User: How can a nanobody grip a largely helical surface where greasy side chains sit among positively charged lysines? The target is a ribosomal protein L7Ae/L30e/S12e/Gadd45 domain-containing protein from a Tissierellia bacterium.

Target: MNSGEVWKTKVLSLLGFAAKSGNLVTGSFAVDRALKEGSIDLLLFSEETSKKTIASFLHQRDLPSAVLTDSATMSKLTGVSNRHVFAVKRGKLAEAMIKEISRR

Starting nanobody: QVQLVESGGGLVQAGGSLRLSCAASGSDVGDGIYGWYRQAPGKQRELVAAITSEGSTFYADSVKGRFTLSRDNAKNTVYLQMNSLKPEDTAVYYCNVIVDDEYWGQGTQVTVSS

Computed backbone of the complex, before any changes:
């Protein structure tokens, strides 16, 4: 029906598995540390994340990124509340998500 | 439109095995992401496994090592091999596929008796 968001629906489905498999870093502080360690291949943001915050993270590393959905939905999928910045660790999940984001 | 038909559910004793199938028909589903979900009585539907068009698989920790998801793109069918089944695996199992929209099957019952 709404094909304009198919890439997002696929990414959100994979995000649930990233959270359940220890492949997701959540929260600005933890993501900042993980970026410095170099094990991150994808950045994800809630719709409420400010452009300044997004720019701050992308300035550190030139990585694929996407704004996904509202924070409440992100919280439900990841099992953590009050988080706006997420990172996916290097691996097959990140590759699959990046492929779908490239179809946006 | 895409239609999904699950099969292979049933009653099995703990430690046993079942193989679920999910056959897709209708629109082109070749680049779809398939998922298996399950819902036990009184619980929310939960993610079990997913497989991409390239064959990459992802599993919930509760089933990792016991369940194997595979796909046959020529037949537009995915298979969930469930080994070492436990009573807590008892649920209705639902297949979905995400292509141009999200499509769901009607579900198949899996009951694991002790």
């Amino acid at each position: 029906m709404n094909s304009g968001e198919v890439w997002k629906t696929k990414v959100l489905s994979l995000l649930g598995f990233a959270a359940k498999s220890g492949n997701l870093v959540t929260g600005s502080f933890a993501v900042d540390r993980a970026l410095k360690e170099g094990s991150i291949d994808l950045l994800l943001f809630s719709e409420e994340t400010s452009k300044k915050t997004i720019a701050s993270f992308l300035h550190q590393r030139d990585l694929p990124s996407a704004v996904l959905t509202d924070s409440a939905t992100m919280s439900k999928l990841t099992g953590v509340s009050n988080r706006h910045v997420f990172a996916v660790k290097r691996g097959k999940l990140a590759e699959a998500m990046i492929k779908e984001i490239s179809r946006r | 439109q895409v239609q999904l038909v699950e099969s292979g559910g049933g009653l099995v004793q703990a430690g046993g095995s079942l193989r679920l199938s999910c056959a897709a028909s209708g629109s082109d589903v070749g680049d779809g992401i398939y998922g298996w979900y399950r819902q036990a009585p009184g619980k929310q539907r939960e993610l079990v496994a997913a497989i991409t068009s390239e064959g990459s698989t992802f599993y919930a920790d509760s089933v990792k090592g016991r369940f194997t998801l595979s796909r046959d793109n020529a037949k537009n069918t995915v298979y969930l091999q469930m080994n070492s089944l436990k009573p807590e695996d008892t649920a209705v199992y639902y297949c979905n596929v995400i292509v141009d929209d999200e499509y769901w099957g009607q579900g198949t019952q899996v009951t694991v008796s002790s």

Advisor: It has to cover nonpolar surface while leaving charged groups either solvated or paired. Every structure and binding outcome here is computed, reflecting a model's assessment of the interface rather than a measurement. Residues are numbered sequentially along each chain, without an antibody scheme. Each trial is compared with the parent sequence, meaning the best design so far.

User: In CDR1, the binder's Ile33 rests against target Lys10 and Glu100. Is binding diminished in the I33L variant?

Advisor: No, it is predicted to be greatly enhanced, and this becomes the parent sequence. Leu33 lies against target Lys10 and Leu14. Elsewhere, binder Asp31 gains a salt bridge to target Lys10, and binder Tyr37 a hydrogen bond to target Ser13. Leucine branches farther from the backbone than isoleucine, which may let the surfaces settle together better.

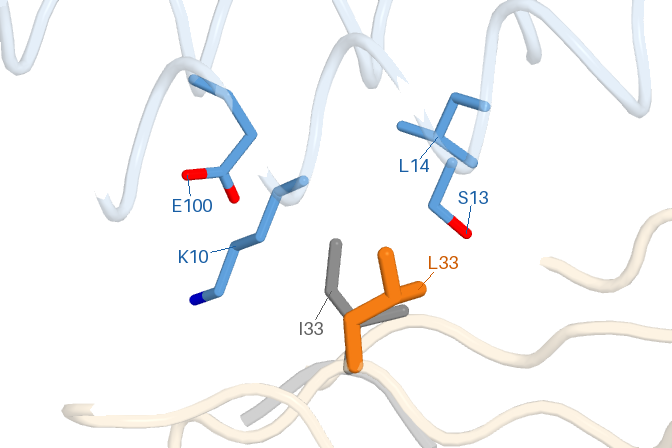
I33L, with the old side chain gray, the new one orange, and target Lys10, Ser13, Leu14 and Glu100 blue. Only one of the repeated predictions is pictured each time, with dashes for its possible hydrogen bonds; the description keeps to bonds found in a majority of the models.

User: Next come Y34F, F58V and E102V. Tyr34 in CDR1 has no lasting target contact, Phe58 in CDR2 meets target Leu14, Phe17, Lys92, Leu93 and Ala96, and Glu102 in CDR3 grazes target Met1 and Thr9. True or false: this variant binds less tightly than the parent sequence.

Advisor: False; it is predicted to bind more tightly, and all three swaps carry forward. Val58 keeps target Phe17 and Leu93, and binder Tyr37 now also leans on that phenylalanine. Phe34 and Val102 remain as peripheral as their predecessors. A smaller residue at 58 may ease the fit, but no single swap can take the credit.

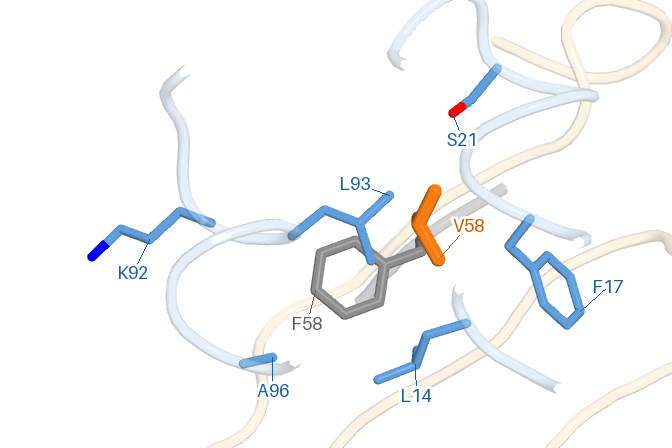
F58V among target Leu14, Phe17, Lys92 and Leu93.

User: Binder Leu33 touches target Lys10 and Leu14, Glu54 in CDR2 forms a salt bridge with target Lys99, and Ile98 in CDR3 sits on target Thr9 and Lys10. Up, down or flat: how do L33I, E54D and I98L together affect binding?

Advisor: Down, sharply, in the prediction, so the parent sequence stays. The model finds no reliable placement for this variant, leaving no contacts to explain the loss.

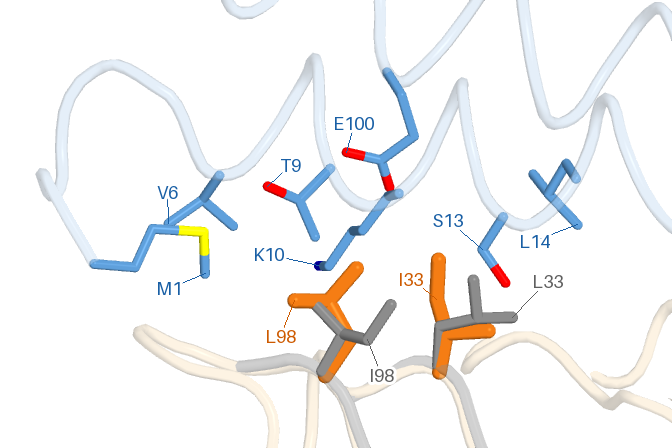
I98L and L33I laid onto the parent sequence's pose, near target Thr9, Lys10 and Leu14.

User: Is it true that E54D alone, shortening the partner of target Lys99, would leave binding unaffected?

Advisor: No, binding is expected to drop, and Glu54 stays. Asp54 only brushes target Lys99, and the salt bridge is gone. The charge is the same, so the likely problem is reach: aspartate is one methylene shorter.

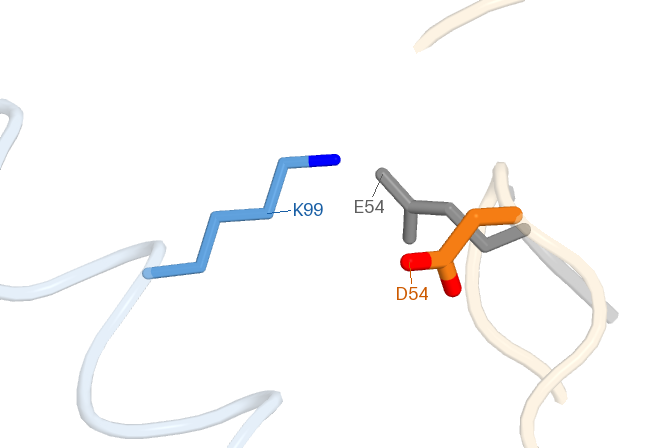
E54D beside target Lys99.

User: Now take L33D, A50I and E54D. Ala50 in CDR2 sits against target Phe17, while the other two positions meet target Lys10, Leu14 and Lys99. Is binding diminished?

Advisor: Yes, predicted binding is greatly diminished, and the swaps are discarded. No dependable complex emerges. Beyond the shortened acid at 54, a charge beside target Leu14 or extra bulk against target Phe17 could hurt, though neither is isolated.

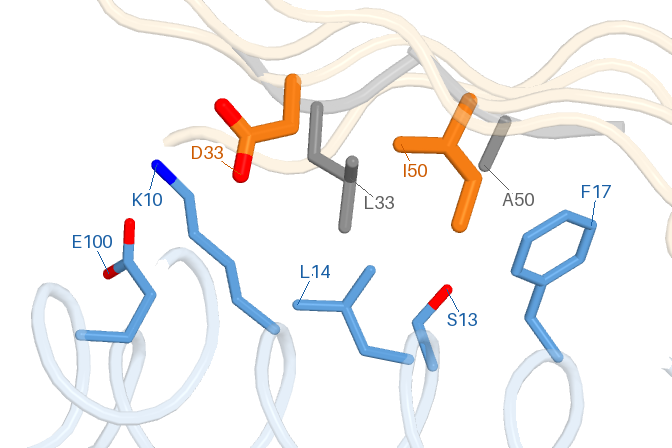
L33D and A50I with target Lys10, Leu14 and Phe17.

User: L33R, E54I and V102P replace the leucine on target Lys10 and Leu14, the acid on target Lys99, and the valine skimming target Met1 and Thr9. True or false: this variant binds less tightly.

Advisor: True, far less tightly by the prediction, so the parent sequence stands. Its position on the target is uncertain. Adding a positive charge and removing a negative one plausibly suits this lysine-rich face poorly, and proline may also distort CDR3.

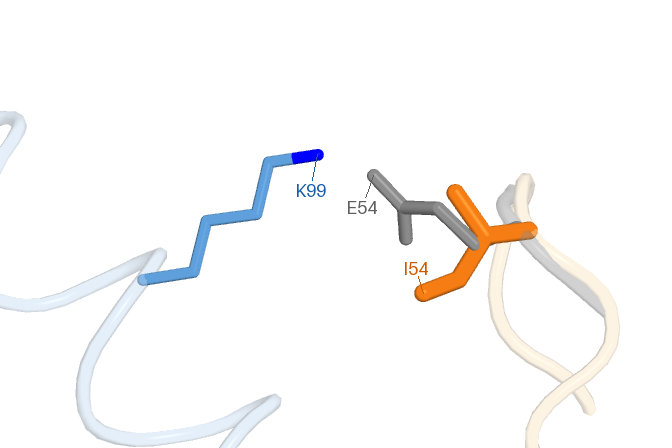
E54I laid onto the parent sequence's pose, beside target Lys99.

User: Binder Val58 contacts target Phe17 and Leu93, binder Ile98 contacts target Thr9 and Lys10, and binder Val102 grazes target Met1 and Thr9. Up, down or flat for V58F, I98F and V102E?

Advisor: Down, by a large computed margin, and none is kept. The nanobody docks differently: Phe58 meets target Gly16, Phe17 and Lys20, while Phe98 moves to target Lys92, Glu95, Ala96 and Lys99. Binder Glu102 pairs with target Lys10 but approaches the like charge of target Glu100. Two swaps restore starting residues, which makes the bulky Phe98 a suspect, though an unproven one.

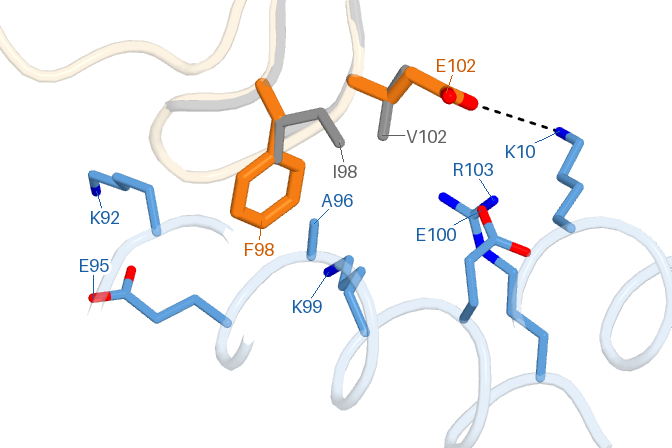
I98F and V102E, with the old binder laid onto the new pose, near target Lys10, Lys92, Lys99 and Glu100.

User: Asp101 in CDR3 lies against target Met1. Is it true that D101P would leave binding unaffected?

Advisor: No, modelled binding drops, so Asp101 remains. Pro101 makes no consistent contact with the target. Losing the methionine contact may matter, as may proline's restriction of the loop backbone.

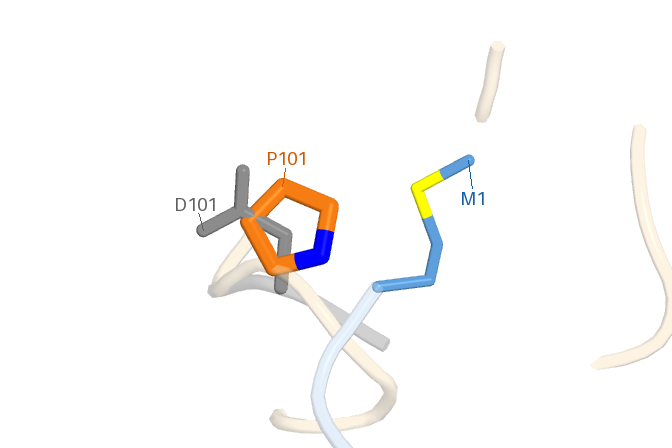
D101P with target Met1.

User: Asp31 in CDR1 has a backbone hydrogen bond to target Lys10 and salt bridges to target Lys10 and Arg103. Is binding diminished by D31M?

Advisor: Yes, it is predicted to be severely diminished, and Asp31 is retained. The variant cannot be placed with confidence. Methionine is uncharged, so the loss is probably that of an acid facing two basic side chains.

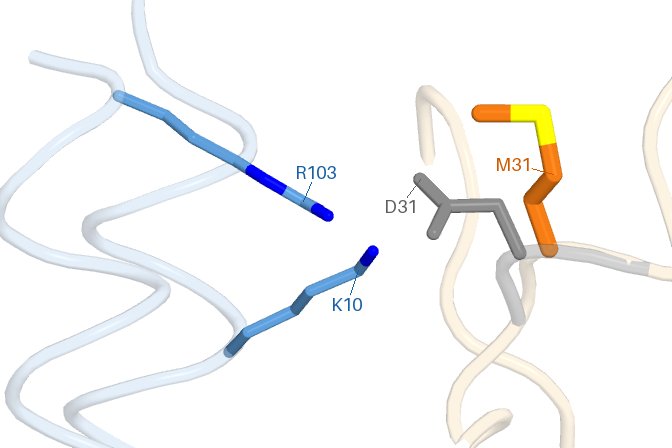
D31M laid onto the parent sequence's pose, near target Lys10 and Arg103.

User: Ser56 in CDR2 only just reaches target Lys92. True or false: the S56T variant binds less tightly than the parent sequence.

Advisor: False; the model has it binding more tightly, and it becomes the parent sequence. Thr56 now nestles against target Lys92. Threonine keeps the hydroxyl and adds a methyl group, which likely suits the hydrocarbon stretch of the lysine.

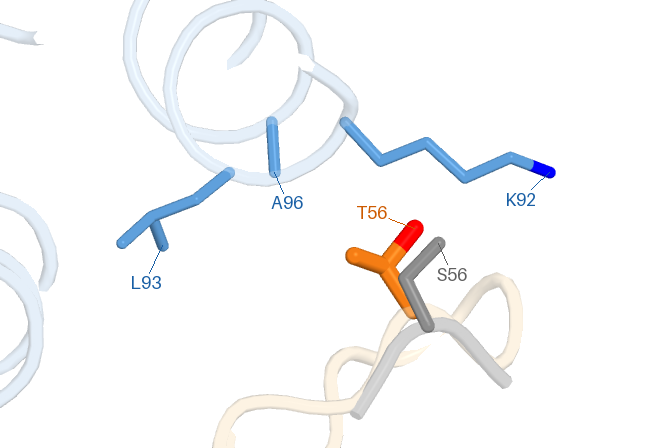
S56T with target Lys92, Leu93 and Ala96.

User: Back to binder Ile98, on target Thr9 and Lys10. Up, down or flat: what does I98Q do to binding?

Advisor: Down, steeply, as computed, so Ile98 stays. Gln98 makes a hydrogen bond to target Ser13 but gives up the earlier packing. An amide already bonds well with water, so the new bond probably cannot repay the lost nonpolar contact.

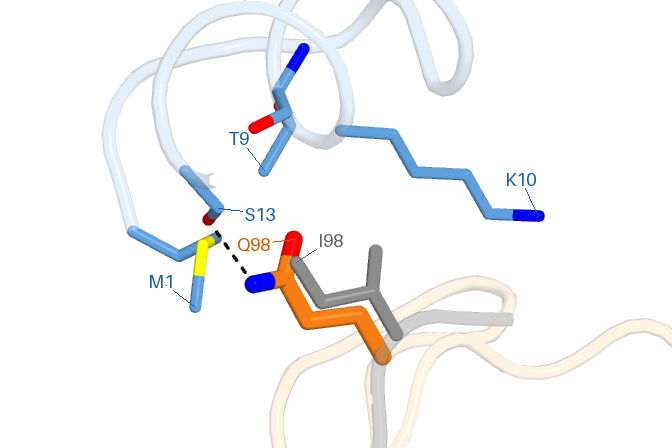
I98Q with target Met1, Thr9, Lys10 and Ser13.

User: Tyr59 in CDR2 lightly touches target Lys20 and Ser21. Is it true that Y59N would leave binding unaffected?

Advisor: Yes, predicted binding is essentially unaffected, and the parent sequence keeps Tyr59. Asn59 still brushes target Ser21. The ring apparently contributes little at this edge of the interface.

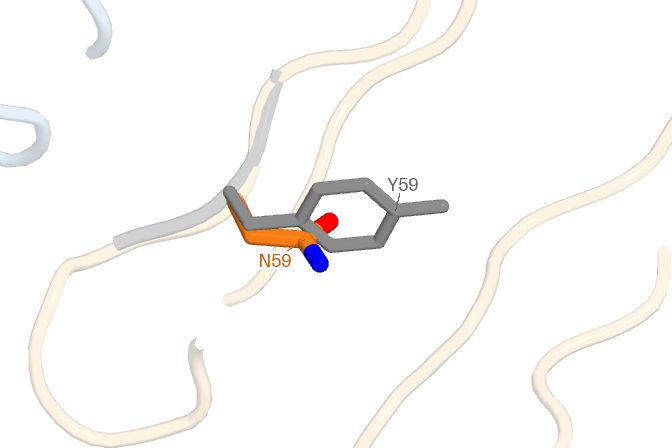
Y59N, with no target residue close enough to be drawn.

User: Consider D31S, E54R and I98M. Binder Asp31 now shows just its backbone hydrogen bond to target Lys10, while the glutamate pairs with target Lys99 and the isoleucine covers target Thr9 and Lys10. Is binding diminished?

Advisor: Yes, heavily, according to the prediction, and the swaps are dropped. There is no trustworthy bound arrangement to inspect. Removing two acids and putting arginine near target Lys99 would plausibly spoil the charge match, while methionine's share is unknown.

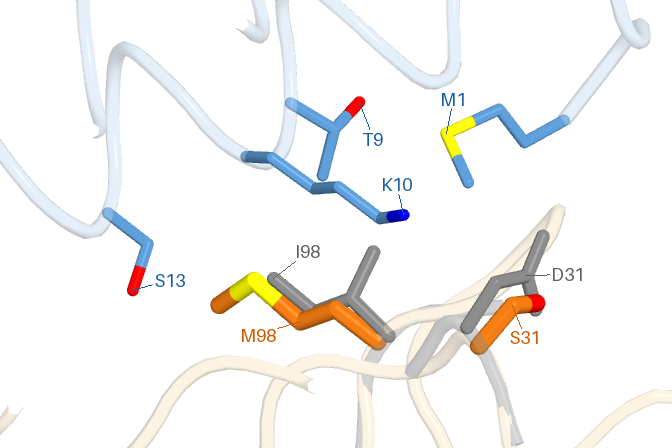
I98M and D31S laid onto the parent sequence's pose, near target Thr9, Lys10 and Ser13.

User: L33G, I98F and D100Q change the two residues covering target Thr9, Lys10 and Leu14, plus CDR3's Asp100, which skims target Met1 and Val6. True or false: this variant binds less tightly.

Advisor: True; it is expected to bind much less tightly, so the parent sequence holds. The model settles on no convincing complex. Glycine would remove the packing at 33 and phenylalanine might crowd position 98, but their effects cannot be separated.

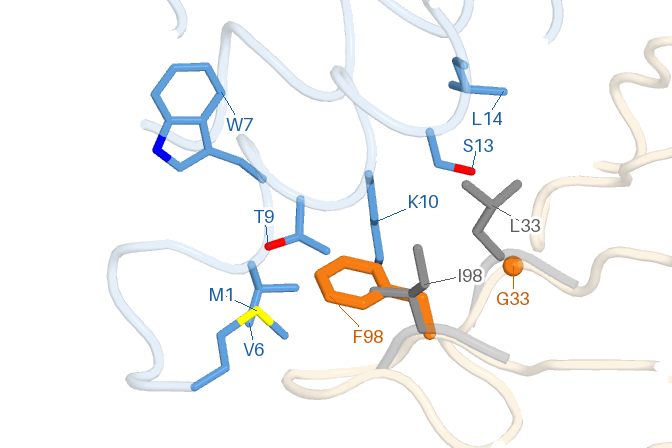
I98F and L33G laid onto the parent sequence's pose, near target Val6, Thr9, Lys10 and Leu14.

User: Val99 in CDR3 makes glancing contact with target Val6. Up, down or flat for V99I?

Advisor: Flat, in the prediction, and Val99 stays. Ile99 likewise only grazes target Val6, so the extra carbon seems to find little to cover.

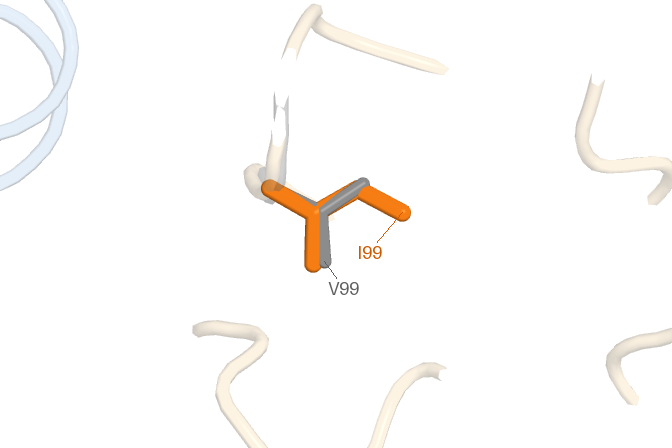
V99I, with no target residue near enough to be drawn.

User: Binder Leu33 rests on target Lys10 and Leu14, binder Ala50 on target Phe17, and binder Ile98 on target Thr9 and Lys10. Is it true that L33I, A50G and I98V would leave binding unaffected?

Advisor: No, binding is predicted to drop, and none carries forward. Ile33 keeps both partners and adds target Phe17, and Val98 keeps both of its own, but Gly50 scarcely reaches that phenylalanine. Binder Val58 gains target Ser21, while binder Tyr37, Leu47 and Glu54 lose their packing against target Phe17, Gly16 and Lys99, respectively. Together, the trimmed and reshaped side chains may loosen the wider fit.

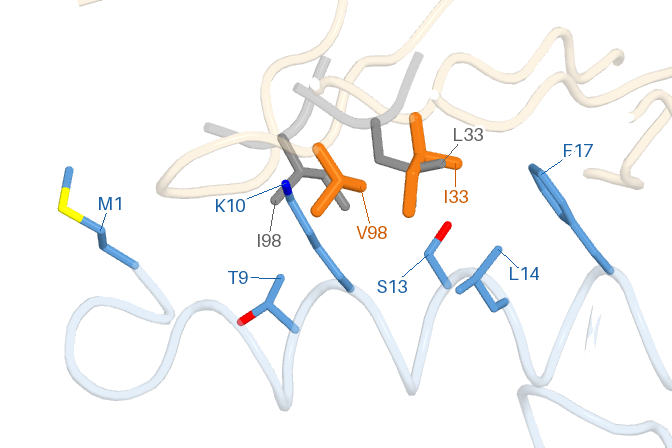
L33I and I98V with target Thr9, Lys10, Leu14 and Phe17.

User: Which design comes out best overall?

Advisor: The one carrying I33L, Y34F, S56T, F58V and E102V. Its predicted binding is far better than the starting design's, and its interface is modelled with confidence.

Final nanobody: QVQLVESGGGLVQAGGSLRLSCAASGSDVGDGLFGWYRQAPGKQRELVAAITSEGTTVYADSVKGRFTLSRDNAKNTVYLQMNSLKPEDTAVYYCNVIVDDVYWGQGTQVTVSS

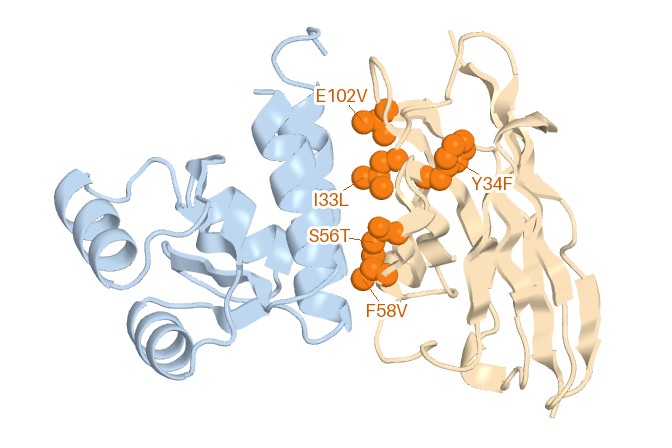
The whole final complex, with the target pale blue, the binder pale orange, and side chains that differ from the start as orange spheres.

User: What does this target want from a binder?

Advisor: The predictions favor a closely fitted nonpolar centre. Binder Leu33 and Ile98 cover target Thr9, Lys10 and Leu14, while binder Tyr37, Leu47, Ala50 and Val58 surround target Phe17. Shape counts, since leucine outperforms its isomer at 33.

Around that centre, they favor partners for the lysines: aspartate at binder position 31 near target Lys10, glutamate at 54 to reach target Lys99, and threonine at 56 against target Lys92. The framework's Asp61 and Lys64 add hydrogen bonds to the backbone of target Lys20 and Ser21, respectively. Binder positions 59 and 99 tolerate the swaps tried.

The predictions argue against replacing the acid at 31 with methionine, shortening the acid at 54, and putting polar glutamine at 98 or proline at 101. With less certainty, because those swaps come in groups, they also disfavor added positive charge, a charged residue or glycine at 33, and changes in size at 50 or 98.